The only phenylalanine in this binding site lies on a target helix, with an aspartate right beside it: a greasy, aromatic surface next to a negative charge. The target is a DUF1707 domain-containing protein from Nocardiopsis, and the binder is a 65-residue minibinder.

Target sequence: MEPLSPSPAPRRRASDADREQVVRHLNQAYAEGRLSLEEFDDRSSAAYRATFDDELRALLHDLPDAQHAVAAPVDTVELRTDSATIKRTGDWAVPRRLRVTSASGTVRLDFTEARVPFPVVDVELTVDSGTTVIILPRGGTADLDGVRTDHGTIRSRVPARPEPGVLHVRVSGYTMCGTIKVRQGRR

Starting binder: DEELVRMIDEEFQEELPDVDPNNSNYIYATNIMYNTFKARGIKDREERRRMIREYVKVKKRIYFR

The two are predicted to dock like this:
């Protein structure tokens, strides 16, 4: 009647996204001083060798949950430059909130082929004198009411109202004398 | 903290001259260094520079190869 041995729980294979999430958690633990550089190195290397989800999960066993990473929230990415160009194009993963600080650099954020798991993305810009271009997929909308400037140019060629089923970007921040432009992609 | 950003950029470009500085993982790694110094309160210039260099060498070996 009863089986001679119980079936073991199936092991789920890790995805590349699972691996990257674990490595992000390890990076945060290093930044917070919970891991030494050597421990970070060892665990990150092991994450890239792992085949199964339980192997990845074991690498985080003595660390707080990803939700506990309050010092560097998973949903926020900060990009900083003095004069170098910041460019995001192609199949990039878009966070819920993107903060960009630039003195004179060019910033180009192209969402047309990006992975955007959120219906609304917040973009906070602190840019002094450079040009920032935000390019949205067809039908995308953007609200720029949160942007202030002394002598710059703020221009949008997209509708401001969010629409269901399309990306909406809320742009906020400040530029002293730069240019901030939002438009839709050509194709 | 413009000086810190410049220091991080300099050390990353020295160790990763062939990586596009606009690569998302490159930028993420620079932000980890910035956040590390803020979270741990490390202000010593030589310590910061050494820590950045050692961190980048690890990232170079395991991620940017």

That phenylalanine is Phe40 and its neighbour is Asp41. Other target helix residues, including Arg24, Asn27, Tyr30 and Tyr48, share the site with a loop containing Pro162 and Pro164. In the starting design, binder helices 2 and 3 make the contacts: Tyr28, Ile32, Thr36 and Arg40 on helix 2, and Tyr55, Val58, Lys59, Arg61 and Tyr63 on helix 3.

Structures and outcomes alike are computed: binding is predicted by scoring interfaces built by a model, and nothing here is measured. Each design below applies its swaps to the binder in the best design so far, which at first is the starting design.

### Design 1: four positions on helix 2

Bottom line on Ser24→Trp/Ile27→Asp/Ile32→Leu/Tyr34→Gln: much poorer predicted binding. The starting design stays in place. Of the four original residues, only Ile32 has a steady contact, packing against the target's Asn27. With the swaps made, the model finds no dependable placement for the binder, so no new contacts can be read. The old contacts explain little of so large a drop; the charge that aspartate brings to position 27 may be part of it.

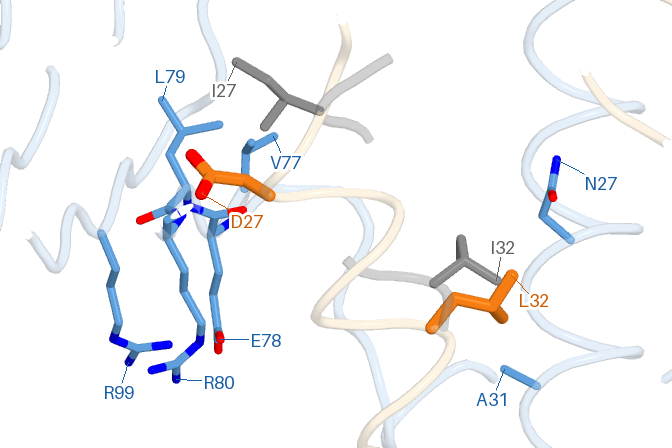
Ile32→Leu and Ile27→Asp laid onto the earlier design's pose, old side chains gray and new ones orange, with target residues including Asn27, Ala31 and Leu79 in blue. Each close-up shows one of several predicted models, with close polar atoms joined by dashes; the description keeps to bonds found in a majority of the models.

### Design 2: helix 2 meets helix 3

Note: Tyr28→Ile/Glu54→Asp/Lys59→Arg/Ile62→Met is expected to weaken the complex with the target severely. The starting design is kept. On helix 3, the contacts hold or grow: Asp54 packs against the target's Leu37, Arg59 stays on Phe40, and Met62 settles on Ser44 and Tyr48. On helix 2, Tyr28 had packed against the target's Arg24 and Asn27, and Ile28 reaches neither. The whole pose also shifts. Losing the aromatic ring at 28 is a likely cost, though four swaps came together.

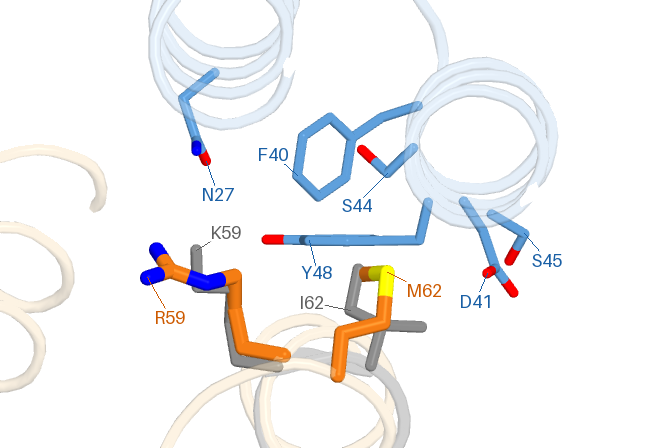
Ile62→Met and Lys59→Arg beside the target's Asn27, Phe40, Asp41, Ser44, Ser45 and Tyr48.

### Design 3: positions 31 and 58

Asn31→Gly/Val58→Leu, when placed in the best design so far, shifts predicted binding to the target very unfavorably. The starting design remains the base. Val58, on helix 3, packs against the target's Leu37, Phe40 and Asp41, while Asn31, on helix 2, has no steady contact. The new pair yields no pose that can be trusted. Glycine is flexible and tends to loosen helices, which may contribute, but the two swaps cannot be separated.

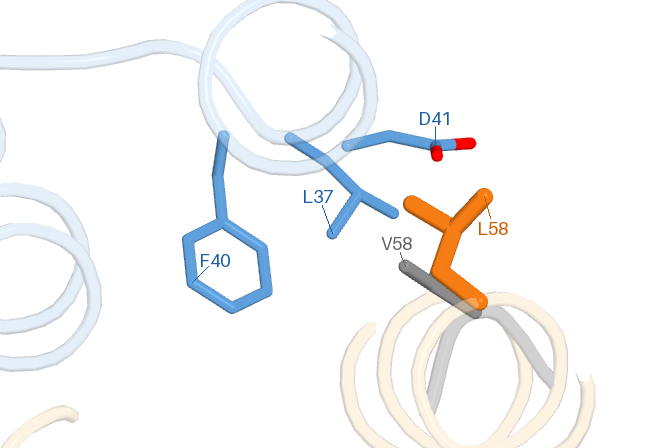
Val58→Leu laid onto the earlier design's pose, near the target's Leu37, Phe40 and Asp41.

### Design 4: positions 28 and 62

Bottom line on Tyr28→Leu/Ile62→Val: much poorer predicted binding. Nothing is carried forward. Tyr28 packs against the target's Arg24 and Asn27; Ile62, on helix 3, only brushes Asp41, Ser44, Ser45 and Tyr48. The modelled complex loses its definition with both replaced. Leucine is greasy but not aromatic, so it may be a poor stand-in for tyrosine here.

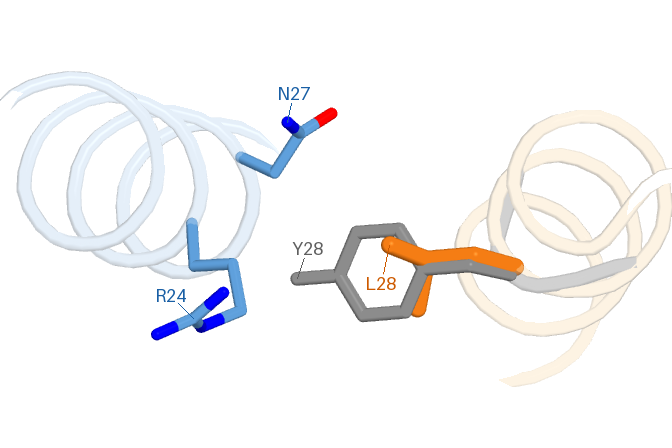
Tyr28→Leu laid onto the earlier design's pose, near the target's Arg24 and Asn27.

### Design 5: positions 36 and 55

Note: Thr36→Ser/Tyr55→Met is expected to weaken the complex with the target severely. The starting design holds its place. Tyr55, on helix 3, hydrogen-bonds to the target's Asn27 and packs against Tyr30 and Phe40. Thr36, on helix 2, packs against Ala31. No reliable arrangement survives the double swap. Methionine has neither tyrosine's ring nor its hydroxyl, a plausible reason for the loss, although serine arrives at the same time.

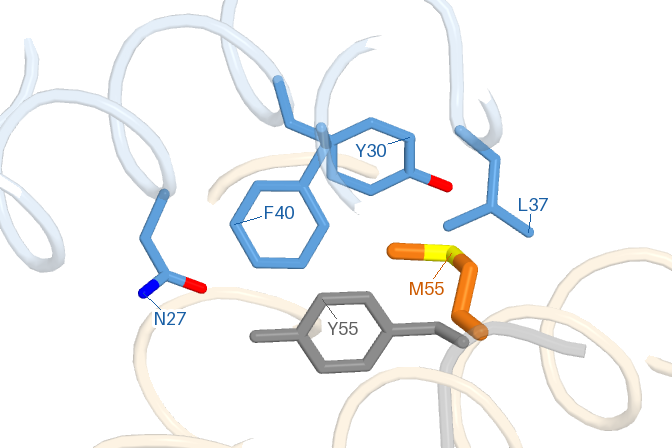
Tyr55→Met laid onto the earlier design's pose, with the target's Asn27, Tyr30, Leu37 and Phe40.

### Design 6: neighbours 27 and 28

Ile27→Leu/Tyr28→Lys, when placed in the best design so far, shifts predicted binding to the target very unfavorably. The starting design is still the one to build on. Ile27 has no steady contact at this stage, whereas Tyr28 packs against the target's Arg24 and Asn27. The model cannot place the new binder with any certainty. Lysine and the target's Arg24 are both positively charged, so repulsion may play a part.

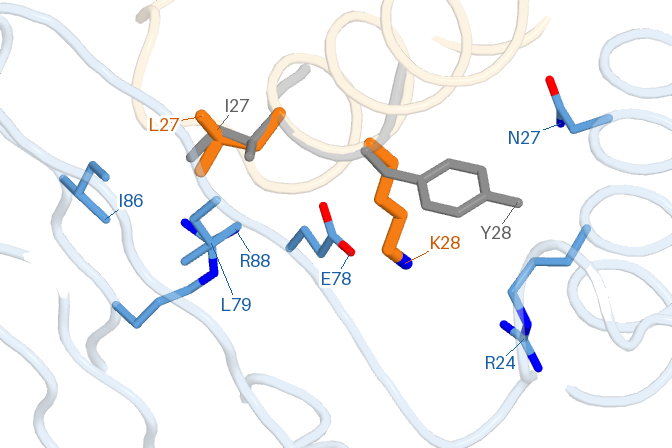
Tyr28→Lys and Ile27→Leu laid onto the earlier design's pose, near target residues including Arg24, Asn27 and Glu78.

### Design 7: four positions across the binder

Bottom line on Asp9→Leu/Asn23→Asp/Arg48→Lys/Lys59→Gln: improved predicted binding. This becomes the best design so far. On helix 1, Asp9 touched nothing steadily, and Leu9 packs against the target's Pro164. In the loop before helix 2, Asp23 grazes Arg170, while the unchanged Asn22 gains hydrogen bonds to Asp143 and His168. Gln59 has a lighter hold on Phe40 than Lys59 had, and position 48 stays out of contact. Greasy leucine probably suits proline better than charged aspartate does, but the gain belongs to the set of four.

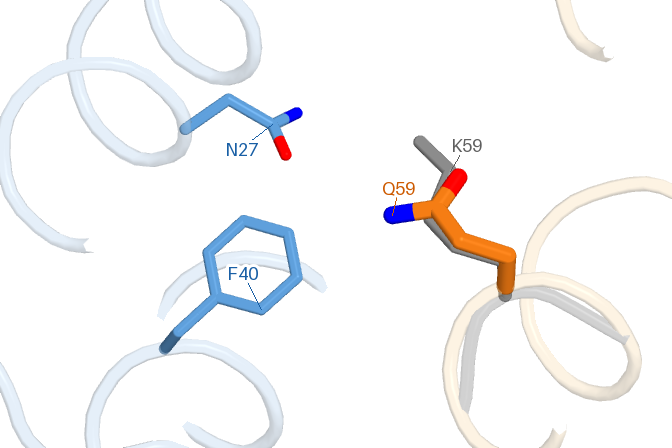
Lys59→Gln beside the target's Asn27 and Phe40, with the old binder laid onto the new pose.

### Design 8: positions 54 and 58

Note: Glu54→Val/Val58→Ala is expected to weaken the complex with the target. The best design so far is unchanged. Val54 gains packing on the target's Leu37 and Asp41, where Glu54 made only a faint touch. Ala58 gives up Val58's packing on Leu37, Phe40 and Asp41, keeping light contact with Phe40 and Ser44. Elsewhere, Asn22 loses its hydrogen bond to Asp143. Alanine is probably too small to fill valine's place.

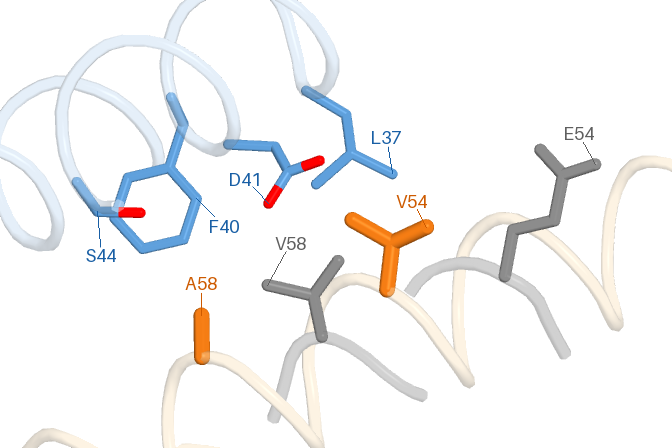
Val58→Ala and Glu54→Val near the target's Leu37, Phe40, Asp41 and Ser44.

### Design 9: positions 27 and 54

Ile27→Val/Glu54→Ile, when placed in the best design so far, shifts predicted binding to the target very unfavorably. Neither swap is kept. In the current pose Ile27 packs against the target's Pro119, Val120, Pro162 and His168, while Glu54 lightly meets Leu37. After the swaps, the binder has no settled position in the model. Valine is smaller than isoleucine and may fill this greasy spot less well, though the change at 54 could also matter.

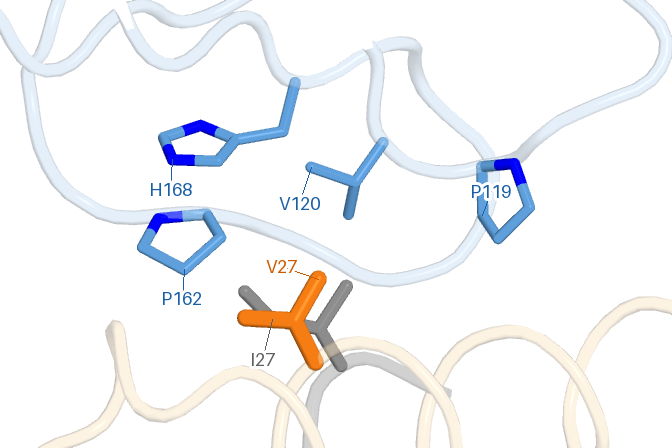
Ile27→Val near the target's Pro119, Val120, Pro162 and His168.

### Design 10: two tyrosines

Bottom line on Ile8→Tyr/Asn31→Tyr: much poorer predicted binding. The best design so far stays. Asn31 now packs against the target's Pro119 and Pro164, and its side chain hydrogen-bonds to the backbone of Gly165. Tyr31 packs against Pro119 and Gly165 but loses that hydrogen bond. Tyr8 makes no steady contact, and nearby Leu9 comes off Pro164. Tyrosine's bulk may be hard to fit where asparagine sat.

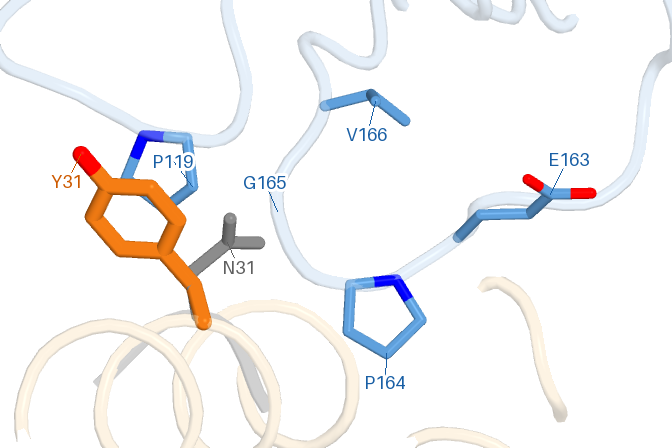
Asn31→Tyr beside the target's Pro119, Glu163, Pro164, Gly165 and Val166.

### Design 11: positions 32 and 54

Note: Ile32→Gln/Glu54→Asp is expected to leave the complex with the target about unchanged. The swaps are not carried forward. Gln32 still packs against the target's Asn27, as Ile32 did, and Asp54 keeps Glu54's faint touch on Leu37. Asn22 loses its hydrogen bond to Asp143. Glutamine is polar, like its neighbour Asn27, which may be why it is tolerated.

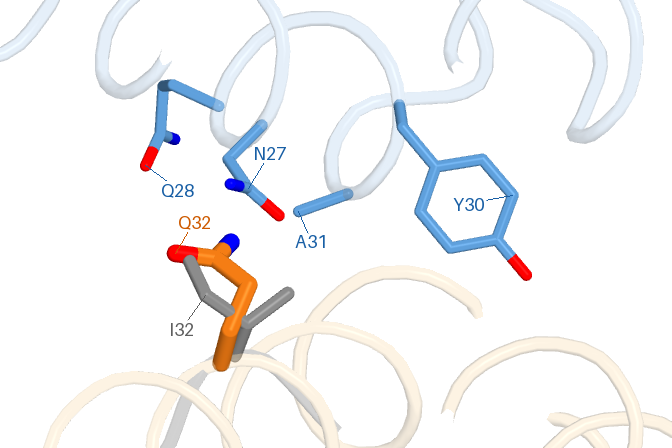
Ile32→Gln near the target's Asn27, Gln28, Tyr30 and Ala31.

### Design 12: positions 46 and 62

Glu46→Asp/Ile62→Leu, when placed in the best design so far, favorably shifts predicted binding to the target. The pair is carried forward. Position 46 has no steady contact before or after. Ile62 only grazes the target's Ser44, whereas Leu62 packs against Phe40, Ser44, Ser45 and Tyr48. Leucine is the same size as isoleucine but branches differently, which may let it reach more of this surface.

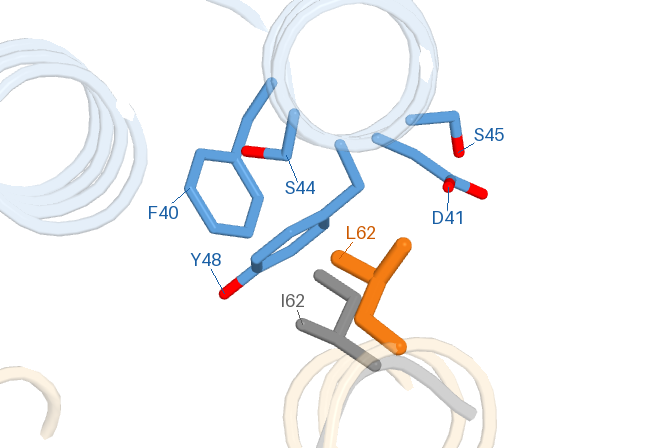
Ile62→Leu among the target's Phe40, Asp41, Ser44, Ser45 and Tyr48.

### Design 13: positions 28 and 40

Bottom line on Tyr28→Leu/Arg40→Ile: much poorer predicted binding. The best design so far is retained. Tyr28 packs against the target's Arg24 and Asn27 and hydrogen-bonds to the backbone of Arg24. Arg40, further along helix 2, hydrogen-bonds to the backbone of Tyr30. With both gone, the predicted interface falls apart. Neither leucine nor isoleucine has a side chain that can hydrogen-bond, a likely handicap at both places.

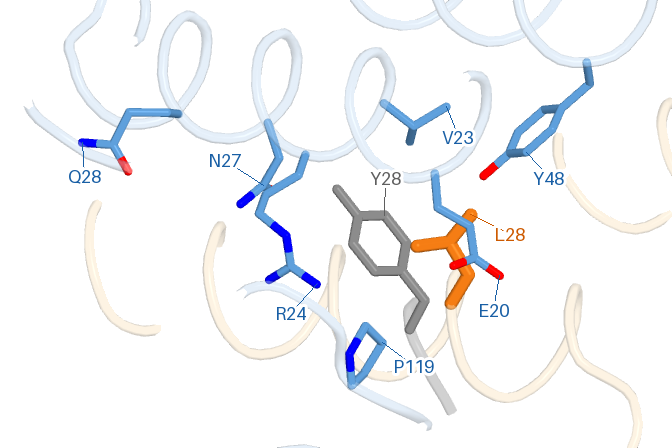
Tyr28→Leu near the target's Arg24, Asn27, Tyr48 and Pro119.

### Design 14: positions 19 and 59

Note: Val19→Ile/Gln59→Phe is expected to strengthen the complex with the target. Both swaps are kept. Position 19, in the loop after helix 1, has no steady contact either way. Gln59 had been hydrogen-bonding to the target's Asn27, and Phe59 touches nothing steadily. Asn22 loses its bond to Asp143, while Arg65 gains packing on Tyr48. The contacts do not readily explain the improvement.

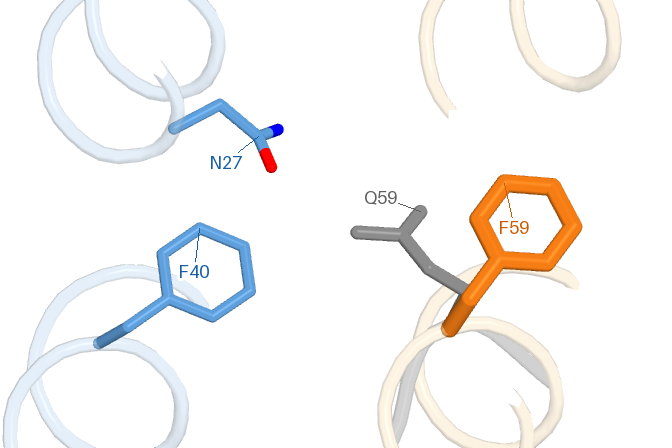
Gln59→Phe near the target's Asn27 and Phe40.

### Design 15: charges and the chain end

Ser24→Arg/Asn31→Glu/Tyr34→Asp/Arg65→Tyr, when placed in the best design so far, shifts predicted binding to the target very unfavorably. None of the four is kept. Arg24 forms a salt bridge with the target's Glu20, but Ser24's hydrogen bond to Arg170 goes. Glu31 barely meets Pro119, and Asp34 loses Tyr34's packing on Pro164 and Gly165. Tyr65 gives up Arg65's salt bridge with Glu20 and its packing on Tyr48. The pose moves, and Val5 and Leu9 leave Pro164. Acidic side chains are probably poor partners for this proline-containing loop.

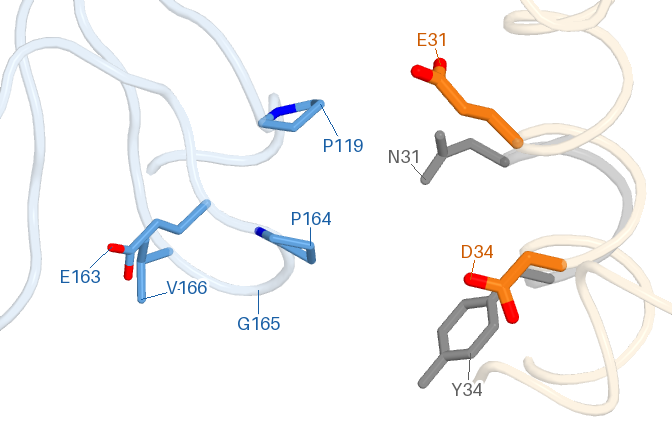
Asn31→Glu and Tyr34→Asp facing the target's Pro119, Glu163, Pro164, Gly165 and Val166.

### Design 16: positions 25, 36, 39 and 62

Bottom line on Asn25→Ser/Thr36→Val/Ala39→Met/Leu62→His: predicted binding about unaffected. The best design so far does not change. Ser25 loses a faint touch on the target's Glu20. Val36 packs against Tyr30 as well as Ala31, and Met39 packs against Glu32. His62 leaves Phe40 but hydrogen-bonds to Asp41, keeping Ser44, Ser45 and Tyr48. That polar contact may offset the lost greasy one.

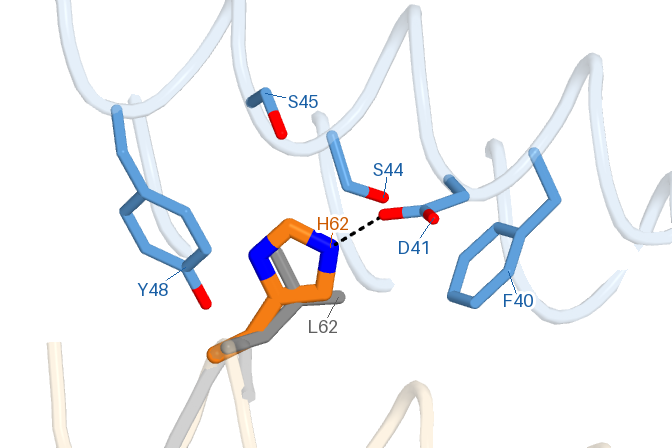
Leu62→His among the target's Phe40, Asp41, Ser44, Ser45 and Tyr48.

### Design 17: positions 9, 27, 34 and 40

Note: Leu9→Thr/Ile27→Met/Tyr34→His/Arg40→Tyr is expected to weaken the complex with the target severely. The swaps are dropped. Leu9 and Tyr34 pack against the target's Pro164, Ile27 against Pro119, Val120 and Pro162, and Arg40 hydrogen-bonds to the backbone of Tyr30 and Ala31. The new version has no pose worth reading. Tyrosine lacks arginine's positive charge and has fewer hydrogen-bonding groups, which may hurt at 40, but four contacting residues change at once.

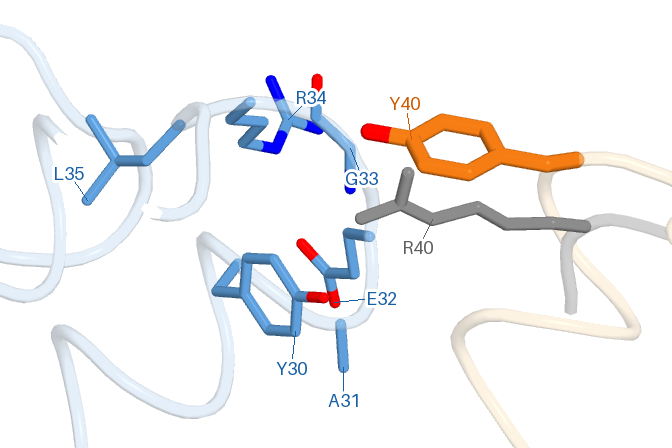
Arg40→Tyr laid onto the earlier design's pose, near the target's Tyr30, Ala31, Glu32 and Leu35.

### The overall best

Design 14 finishes as the best, with predicted binding far better than the starting design's.

Final binder: DEELVRMILEEFQEELPDIDPNDSNYIYATNIMYNTFKARGIKDRDEKRRMIREYVKVFKRLYFR

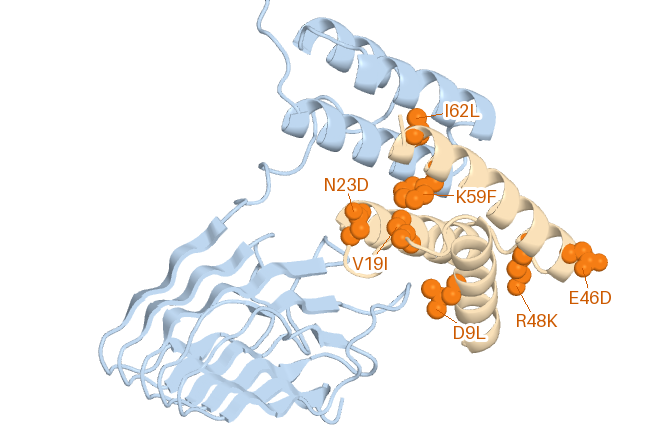
The whole final complex, target pale blue and binder pale orange, with the side chains that differ from the start as orange spheres.

### What this target wants from a binder

The predictions favor a binder that joins two surfaces. Against the target's helices, they favor tyrosine at 28 and 55, valine at 58, arginine at 40 and leucine at 62. Isoleucine, leucine and lysine all accompany large losses at 28, as do isoleucine and tyrosine at 40. Position 62 is more forgiving, since histidine holds level within a group of swaps. Arg61 also forms a salt bridge with Asp41, though no swap tests it.

Against the strands and the proline-containing loop, they favor leucine at 9, isoleucine at 27, asparagine at 31 and tyrosine at 34. Every replacement tried at 27 and 31 comes with a large loss, even conservative ones at 27. Position 32 tolerates glutamine, and 59 seems to need no steady contact.

What to avoid, on these predictions, is acidic side chains facing the loop, a positive charge at 28 near the target's Arg24, and a shrunken side chain at 58. Nearly all of these swaps came in company, so each lesson is a leaning rather than a proven rule for one residue.